Substitutions in a minibinder against 2-methylcitrate dehydratase

The target was 2-methylcitrate dehydratase from an Acidimicrobiaceae bacterium, possibly a single domain of the enzyme. Its site combined an extended stretch near the N-terminus with neighbouring helices bearing charged, polar and hydrophobic side chains.

Target sequence: MNEAIPVQPREIVDLVYRVARVDGLDHGDADLVARWVACEEMAGRSRLDEAVHAPAGLLGAARTADRRGETDPSTADGYRHATQHGLPIAPAQFSALYHSSKMFLVAETTLDEVER

Starting design, a 94-residue minibinder: MIVYVLRIDEDDDIKLDRFDLDEPDQTIEVDLDDVPAFRFSVGGVVLWIDLDGDNADVTVFDDNPKVDITGVTAERRDDGSWRIRISLRLRHDD

Predicted complex (target, then binder):
């Protein structure tokens, strides 16, 4: 039995933002697509495959949702449930997002430290 | 309470482990051979741990936590493997 993992909405925002930035979207567009994809996941409409392969293609729908005030995950229906229980995401989908975002992580210096 | 440990390998070899916790305070030890990253989640808290050479970088997501992460340590061993210890305390929200 292949299990879904509980993923926090902010994980989706971070991953999709990074993937969009690697793909060449500027900060504002990447942030908008990322927030919109998280909202869609909470609504049961997964856009993660599109986000991994062609995040710029999501920008039109994200802008339409933005004009309706529907791109803030923290005020969306289901946010509290999602932060408490996680969104069920297949491990392979999570891994694909993670690997696609990896170029952005390598380019940043992080100050968080774990003892070596 | 269920702990998820996802091992994220460069070749898309994904290994997911699940554990039930039955004590309020615990330290979970994870031994990792030559794996570039893993994701740990429990009680609404998520850690991404990226392992690169002698460095371990940790990112935390804790928007609605039911636990506190009271310690994270990473030891690079002589054979290149890592030993990660994650200490937990159940959060009291009274």
């Amino acid at each position: 039995m292949n299990e879904a993992i509980p993923v926090q909405p902010r994980e989706i925002v971070d991953l999709v933002y990074r993937v969009a930035r690697v793909d060449g979207l500027d900060h504002g567009d990447a942030d908008l697509v990322a927030r919109w994809v998280a909202c869609e996941e909470m609504a049961g409409r997964s856009r993660l495959d599109e986000a991994v392969h062609a995040p710029a293609g999501l920008l039109g729908a994200a802008r339409t949702a933005d004009r309706r005030g529907e791109t803030d995950p923290s005020t969306a229906d289901g946010y509290r449930h999602a932060t408490q229980h996680g969104l069920p995401i297949a491990p392979a989908q999570f891994s694909a997002l993670y690997h696609s975002s990896k170029m952005f992580l390598v380019a940043e210096t992080t100050l968080d430290e774990v003892e070596r | 309470m269920i702990v998820y440990v996802l091992r994220i390998d460069e070749d898309d070899d994904i290994k997911l482990d699940r554990f039930d916790l039955d004590e309020p305070d615990q330290t979970i030890e994870v031994d990792l051979d030559d794996v570039p990253a893993f994701r740990f989640s429990v009680g609404g808290v998520v850690l991404w741990i990226d392992l690169d050479g002698d460095n371990a970088d940790v990112t935390v997501f804790d928007d609605n936590p039911k636990v506190d992460i009271t310690g994270v340590t990473a030891e690079r061993r002589d054979d290149g493997s890592w030993r990660i210890r994650i200490s937990l305390r159940l959060r009291h929200d009274d």

The binder faced this site mainly with its strands, which lay against target residues including I5, P6, E11, F94 and Y98, while a loop reached target R10 and T83. Every structure and outcome described here was computed, and none was measured. Each variant was built on and compared with the template, meaning the best design up to that point. All substitutions were in the binder.

1. The first variant combined R39→W, V46→I and V72→W. Binder R39 had formed a salt bridge with target E11, hydrogen-bonded to the P6 backbone and rested against F94. Binder V46 also touched target E11, while V72 had no stable contact. Predicted binding was much weaker, and the template was kept. No reliable complex emerged. Tryptophan cannot replace arginine's positive charge, a plausible cause, although the other substitutions may have contributed.

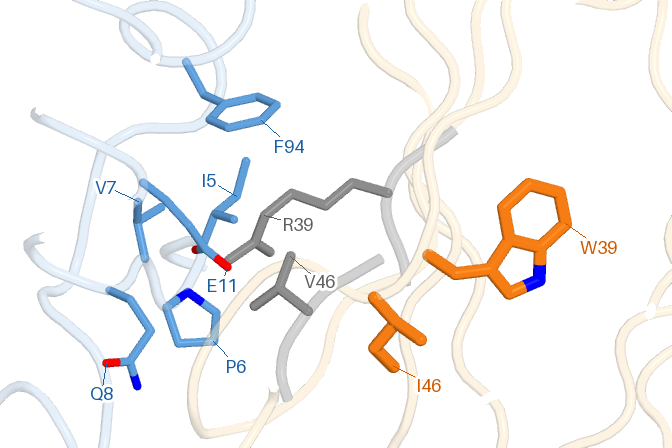
R39→W and V46→I near target P6, E11 and F94, with old side chains in gray, new ones in orange and target residues in blue. Dashes in these pictures mark polar contacts in a single prediction; the discussion ignores those that don't recur across predictions.

2. D62→N changed a loop aspartate that only grazed target R10. The modelled interaction got much weaker, with no dependable placement of the binder, and the substitution was dropped. So faint a contact did not explain the result. The negative charge may have mattered near the target arginine, or the aspartate may have shaped the loop.

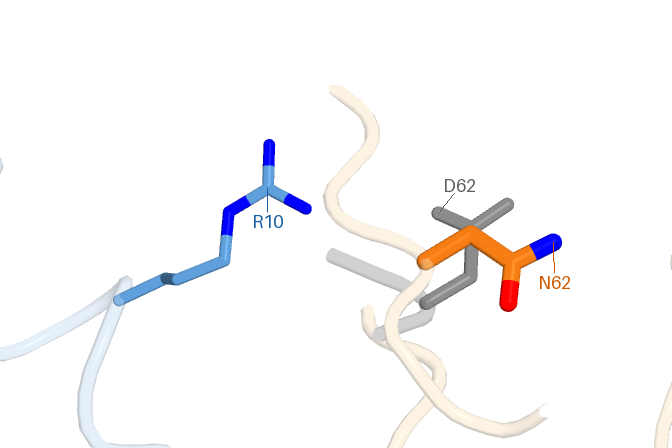
D62→N beside target R10.

3. Next came W48→Y, D50→F and N64→T. Binder W48 had hydrogen-bonded to target E11 and lain against D14, L15 and F94. Binder D50 and N64 made hydrogen bonds to target Y98 and T83, respectively. This variant was expected to be a far weaker binder and was discarded. Its position on the target was uncertain. Shrinking the central ring while removing the partner of target Y98 probably cost too much, but the effects could not be separated.

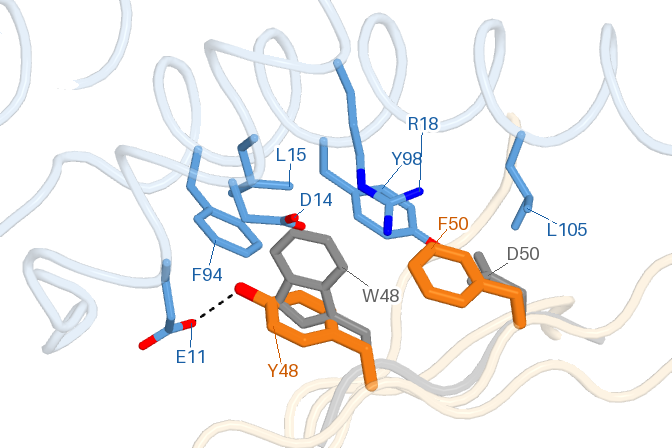
W48→Y and D50→F among target E11, D14, L15, F94 and Y98.

4. G44→E and F61→H altered a loop glycine that brushed target Q8 and T83, and a strand phenylalanine that covered target R10, E11 and D14. Predicted affinity fell sharply, leaving the template unchanged. No trustworthy arrangement was found. Glutamate may have strained a turn suited to glycine, or histidine may have been too small and polar a cover for the helix.

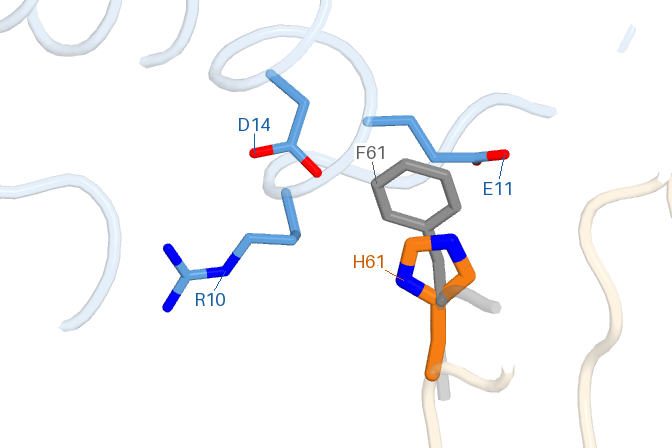
F61→H next to target R10, E11 and D14.

5. D54→I and V58→R replaced a loop residue and a strand residue, neither in regular contact with the target. The pair was predicted to be very harmful and was set aside. The binder had no well-defined position, and the original contacts offered no explanation. Exchanging charged and hydrophobic side chains may have disturbed its own fold.

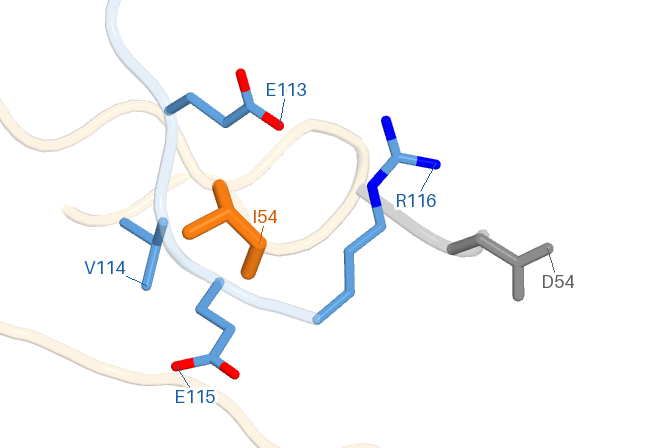
D54→I, with the variant laid onto the earlier design's pose, near target E113, V114, E115 and R116.

6. L16→D removed a leucine that leaned on target I5, and D62→Y replaced the aspartate at the fringe of target R10. Predicted binding was far weaker, so neither was retained. The complex could not be modelled reliably. Since asparagine at binder position 62 had done similar damage alone, loss of that aspartate may have been enough.

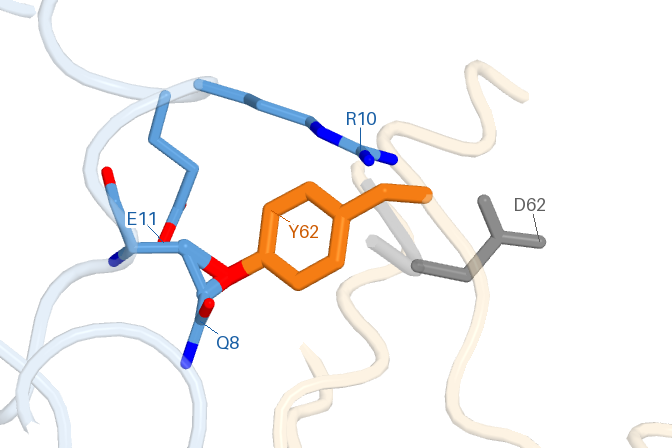
D62→Y near target Q8, R10 and E11.

7. E10→K reversed a loop charge that lightly touched target H99, while D50→E lengthened the side chain hydrogen-bonded to target Y98. Predicted affinity fell, and the template stood. Binder E50 kept the hydrogen bond, but K10 found no lasting partner. The binder shifted, gaining a backbone hydrogen bond from its D12 to target S95, while its A37 left target Y98 and its W48 lost close packing with target E11 and L15. The lysine may have been unwelcome near the basic target K102, though it was not tested alone.

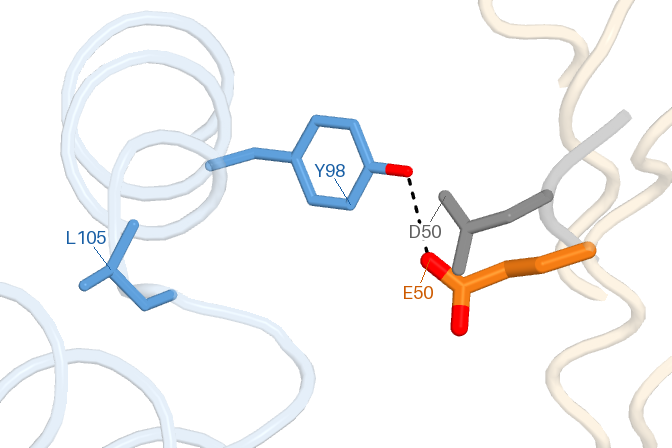
D50→E with target Y98 and L105.

8. V60→R placed a long, charged side chain where a strand valine had skimmed target R10. It was predicted to be harmful and was not carried forward. The arginine made no stable target contact, and the binder moved. Some contacts appeared, but binder I14, L16 and A37 parted from target P91, I5 and Y98, respectively. The loss of that hydrophobic packing may have outweighed the gains.

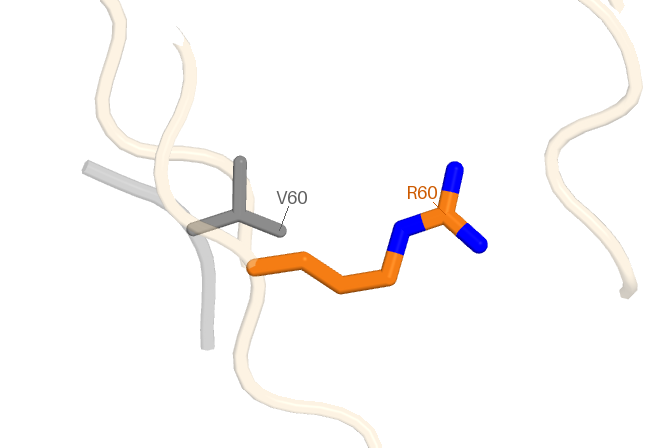
V60→R, with no target residue close enough to be drawn.

9. L16→Q, D50→E and N64→F came together. Binder L16 had rested on target I5, while D50 and N64 had hydrogen-bonded to target Y98 and T83. The modelled interaction got stronger, and this variant became the template. In a shifted pose, binder F64 nestled against target Y79, R80, T83 and Q84, with a backbone hydrogen bond to Q84. Binder Q16 bonded to the target A4 backbone, and E50 still bonded to target Y98. The phenyl ring plausibly helped by covering more helical surface than asparagine could, but no single substitution could be credited.

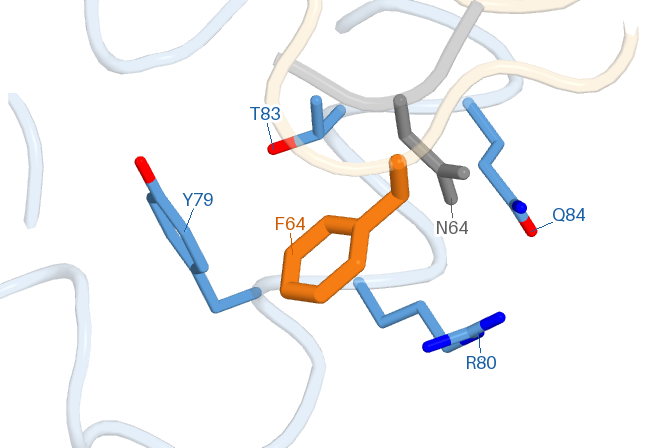
N64→F against target Y79, R80, T83 and Q84.

10. G44→L, V46→Y and W48→M changed a cluster of interface positions. In the new template, the binder G44 backbone hydrogen-bonded to target Q8, and binder V46 touched target Q8 and E11. Binder W48 bonded to target E11 and met F94 and Y98. Predicted binding was much weaker, and all were dropped. No credible binding pose remained. Methionine lacks tryptophan's ring and hydrogen-bond donor, and the larger side chains at 44 and 46 may have crowded the site.

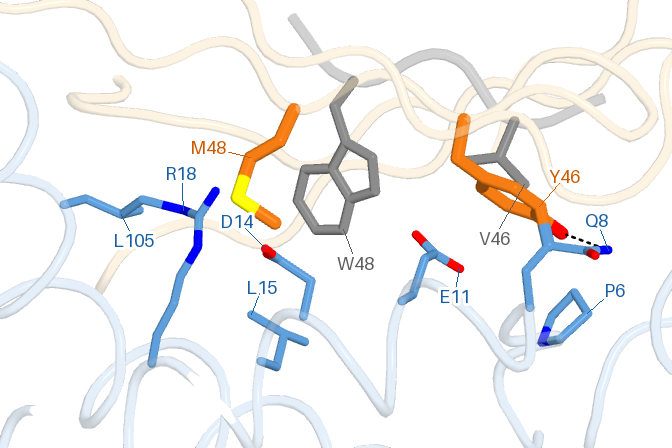
V46→Y and W48→M near target Q8, E11, D14, L15 and R18.

11. Y4→H exchanged the ring lying against target P6 for a smaller one. It was predicted to be helpful and joined the template. Histidine kept the proline contact. Binder Q16 moved its hydrogen bond from the backbone of target A4 to that of E3, and binder R18 took over at target A4. Binder A37 regained target Y98, although D12 lost it. The smaller ring may have let the sheet settle more closely along the target's N-terminal stretch.

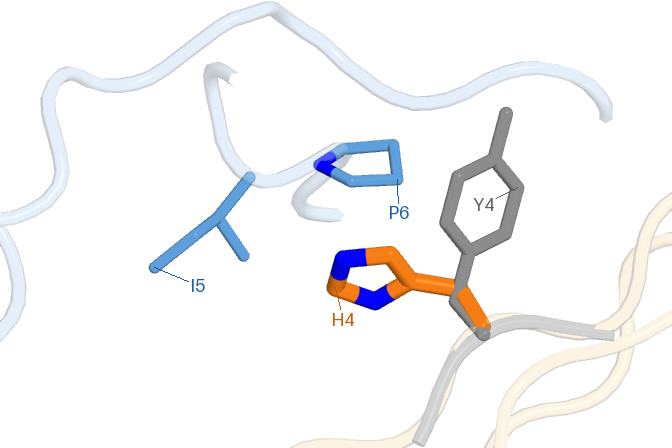
Y4→H beside target I5 and P6.

12. The next substitutions were I14→L, A37→V and F61→Y. Binder I14 had touched target I5, F94 and S95, binder A37 touched target Y98, and binder F61 covered target R10 and E11. Together they were predicted to be harmless but offered no advantage, so the template stayed. Binder Y61 added a hydrogen bond to target D14, and L14 lay against target P91 and S95. However, V37 only grazed target Y98, and E50 lost its bond to that tyrosine. Gains and losses apparently cancelled.

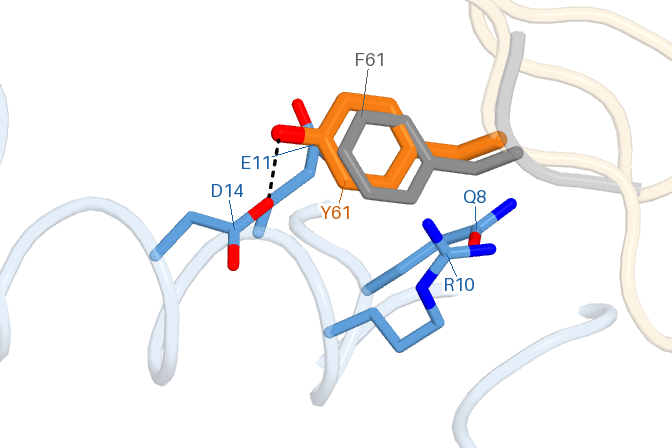
F61→Y with target Q8, R10, E11 and D14.

13. I14→K and R39→N replaced the isoleucine against target I5, F94 and S95, and the arginine bonded to target E11 and the P6 backbone. Predicted affinity fell steeply, and the variant was abandoned. No dependable complex was obtained. Lysine brought charge to a largely hydrophobic patch, while the short, neutral asparagine could not supply the salt bridge. Either might have been responsible.

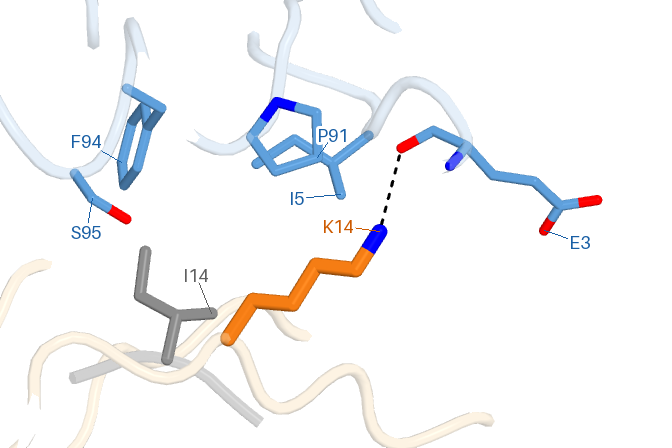
I14→K near target I5, P91, F94 and S95.

14. D12→E and A37→R both lengthened side chains. Binder D12 had a salt bridge to target K102, a hydrogen bond to H99 and a backbone bond to S95, while binder A37 touched target Y98. This variant was expected to be a weaker binder and was not kept. Binder E12 held no steady contact. Binder R37 hydrogen-bonded to target Y98 but sat near the positive K102, and binder E50 lost its bond to the tyrosine. Lost polar contacts and charge repulsion probably both played a part.

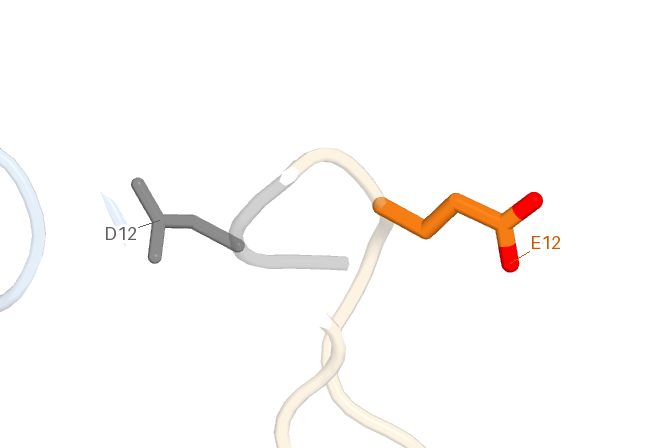
D12→E, with the old binder laid onto the new pose and no target residue close enough to be drawn.

15. D63→E extended a loop aspartate that formed a salt bridge with target R10 and a hydrogen bond with Y79. Predicted binding was essentially unchanged, and the template was retained. The glutamate kept the hydrogen bond and rested against the tyrosine, but lost the salt bridge. The added packing seemed roughly to make up for that loss.

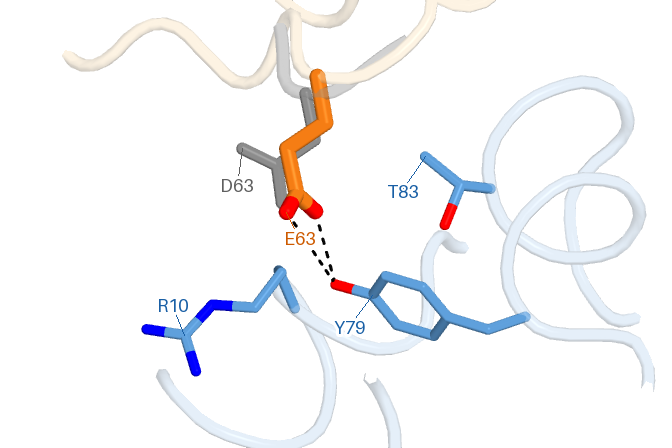
D63→E near target R10, Y79 and T83.

16. F61→L removed the ring over target R10 and E11, and K66→D reversed a charge at the edge of target Q84. The modelled interaction got weaker, so both were left behind. Binder L61 touched target Q8, R10 and E11, D66 remained peripheral, and A37 slipped off target Y98. A flat ring may have suited this helix better than leucine, although the charge reversal could also have mattered.

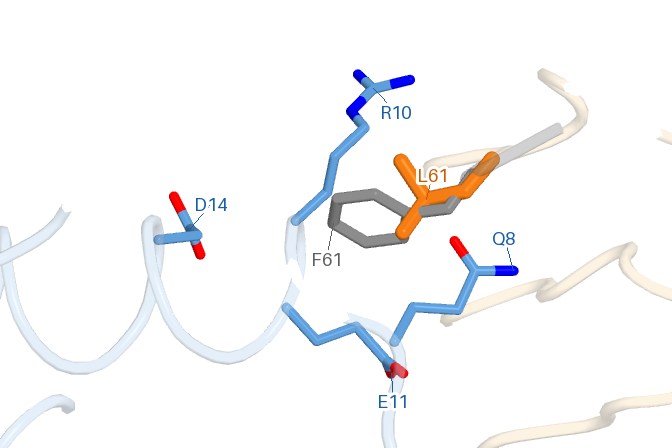
F61→L against target Q8, R10, E11 and D14.

17. L6→E and E50→D changed a leucine touching target I5 and F94, and the glutamate bonded to target Y98. Predicted affinity fell, and the template held. Binder E6 touched only target I5. Binder D50 kept its hydrogen bond and gained a salt bridge to target K102, but binder D12 lost its own bridge to that lysine. Binder W48 also left target F94, which R39 now touched. Placing a charge beside hydrophobic residues was a likely cost, and the exchanged salt bridge probably added little.

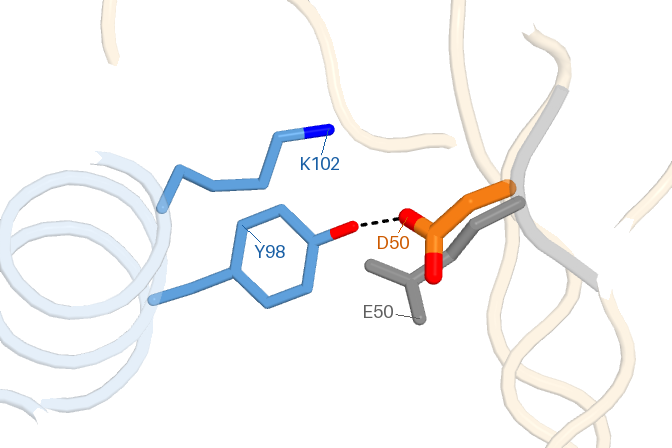
E50→D with target Y98 and K102.

18. A37→L enlarged the alanine against target Y98, alongside D63→E at the aspartate bonded to target R10 and Y79. Predicted binding was stronger, and the variant became the template. Binder L37 spanned target F94 and Y98, while E63 lay against target R10 and Y79, still bonding to the tyrosine. Binder I8 gained contact with target F94 as L6 lost it. Because D63→E alone had been neutral on the same template, the leucine was the likely source of the gain, perhaps reaching across the aromatic patch better than alanine or valine without arginine's charge.

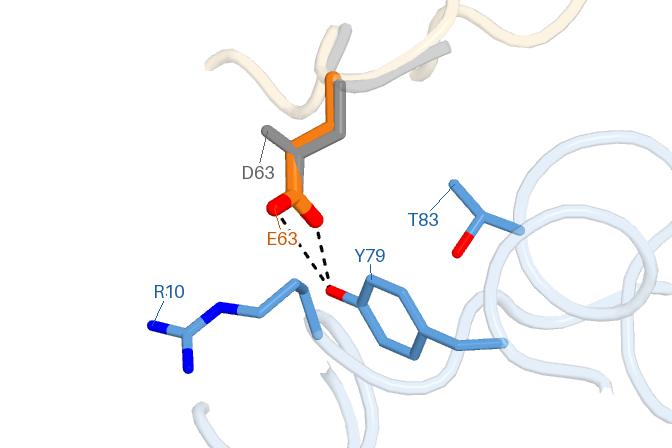
D63→E beside target R10, Y79 and T83.

The best design overall was variant 18, which carried Y4→H, L16→Q, A37→L, D50→E, D63→E and N64→F. It was expected to be a far stronger binder than the starting design, and its interface was modelled with confidence.

Final sequence: MIVHVLRIDEDDDIKQDRFDLDEPDQTIEVDLDDVPLFRFSVGGVVLWIELDGDNADVTVFDEFPKVDITGVTAERRDDGSWRIRISLRLRHDD

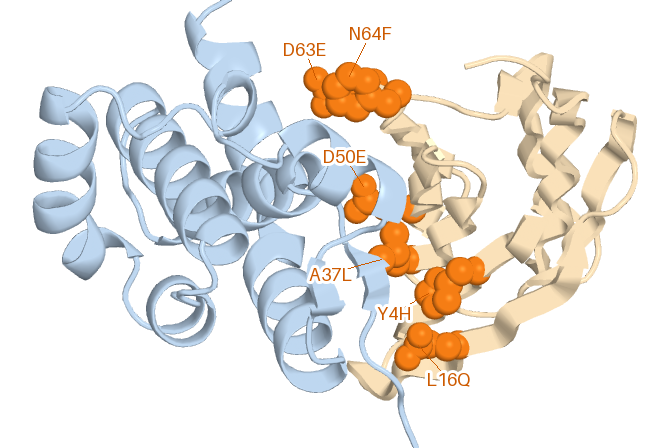
The whole final complex, with the target pale blue, the binder pale orange and side chains that differ from the start shown as orange spheres.

The predictions favored hydrophobic cover for target F94 and Y98, supplied by binder I8, I14 and L37. They also favored binder rings on the target helices: W48 against E11, D14, L15 and R18, F61 against R10, E11 and D14, and F64 against Y79, R80, T83 and Q84. Over target P6, histidine at binder position 4 was preferred to tyrosine.

Polar partners framed that packing in the final model. Binder R39 held target E11 and the P6 backbone, binder Q16 and R18 met target E3, and the binder G44 backbone bonded to target Q8. Acidic binder side chains served the rest, with D12 at target H99 and K102, E50 at target R18 and Y98, and E63 at target Y79, where aspartate had done about as well.

The predictions argued most directly against replacing binder D62 or putting arginine at position 60, though neither position made much contact. Variants that replaced binder R39, G44 or W48, removed the aromatic side chain at 61, or put charge at 6, 14 or 37 also had weaker predicted binding, but those substitutions were only tested in combination.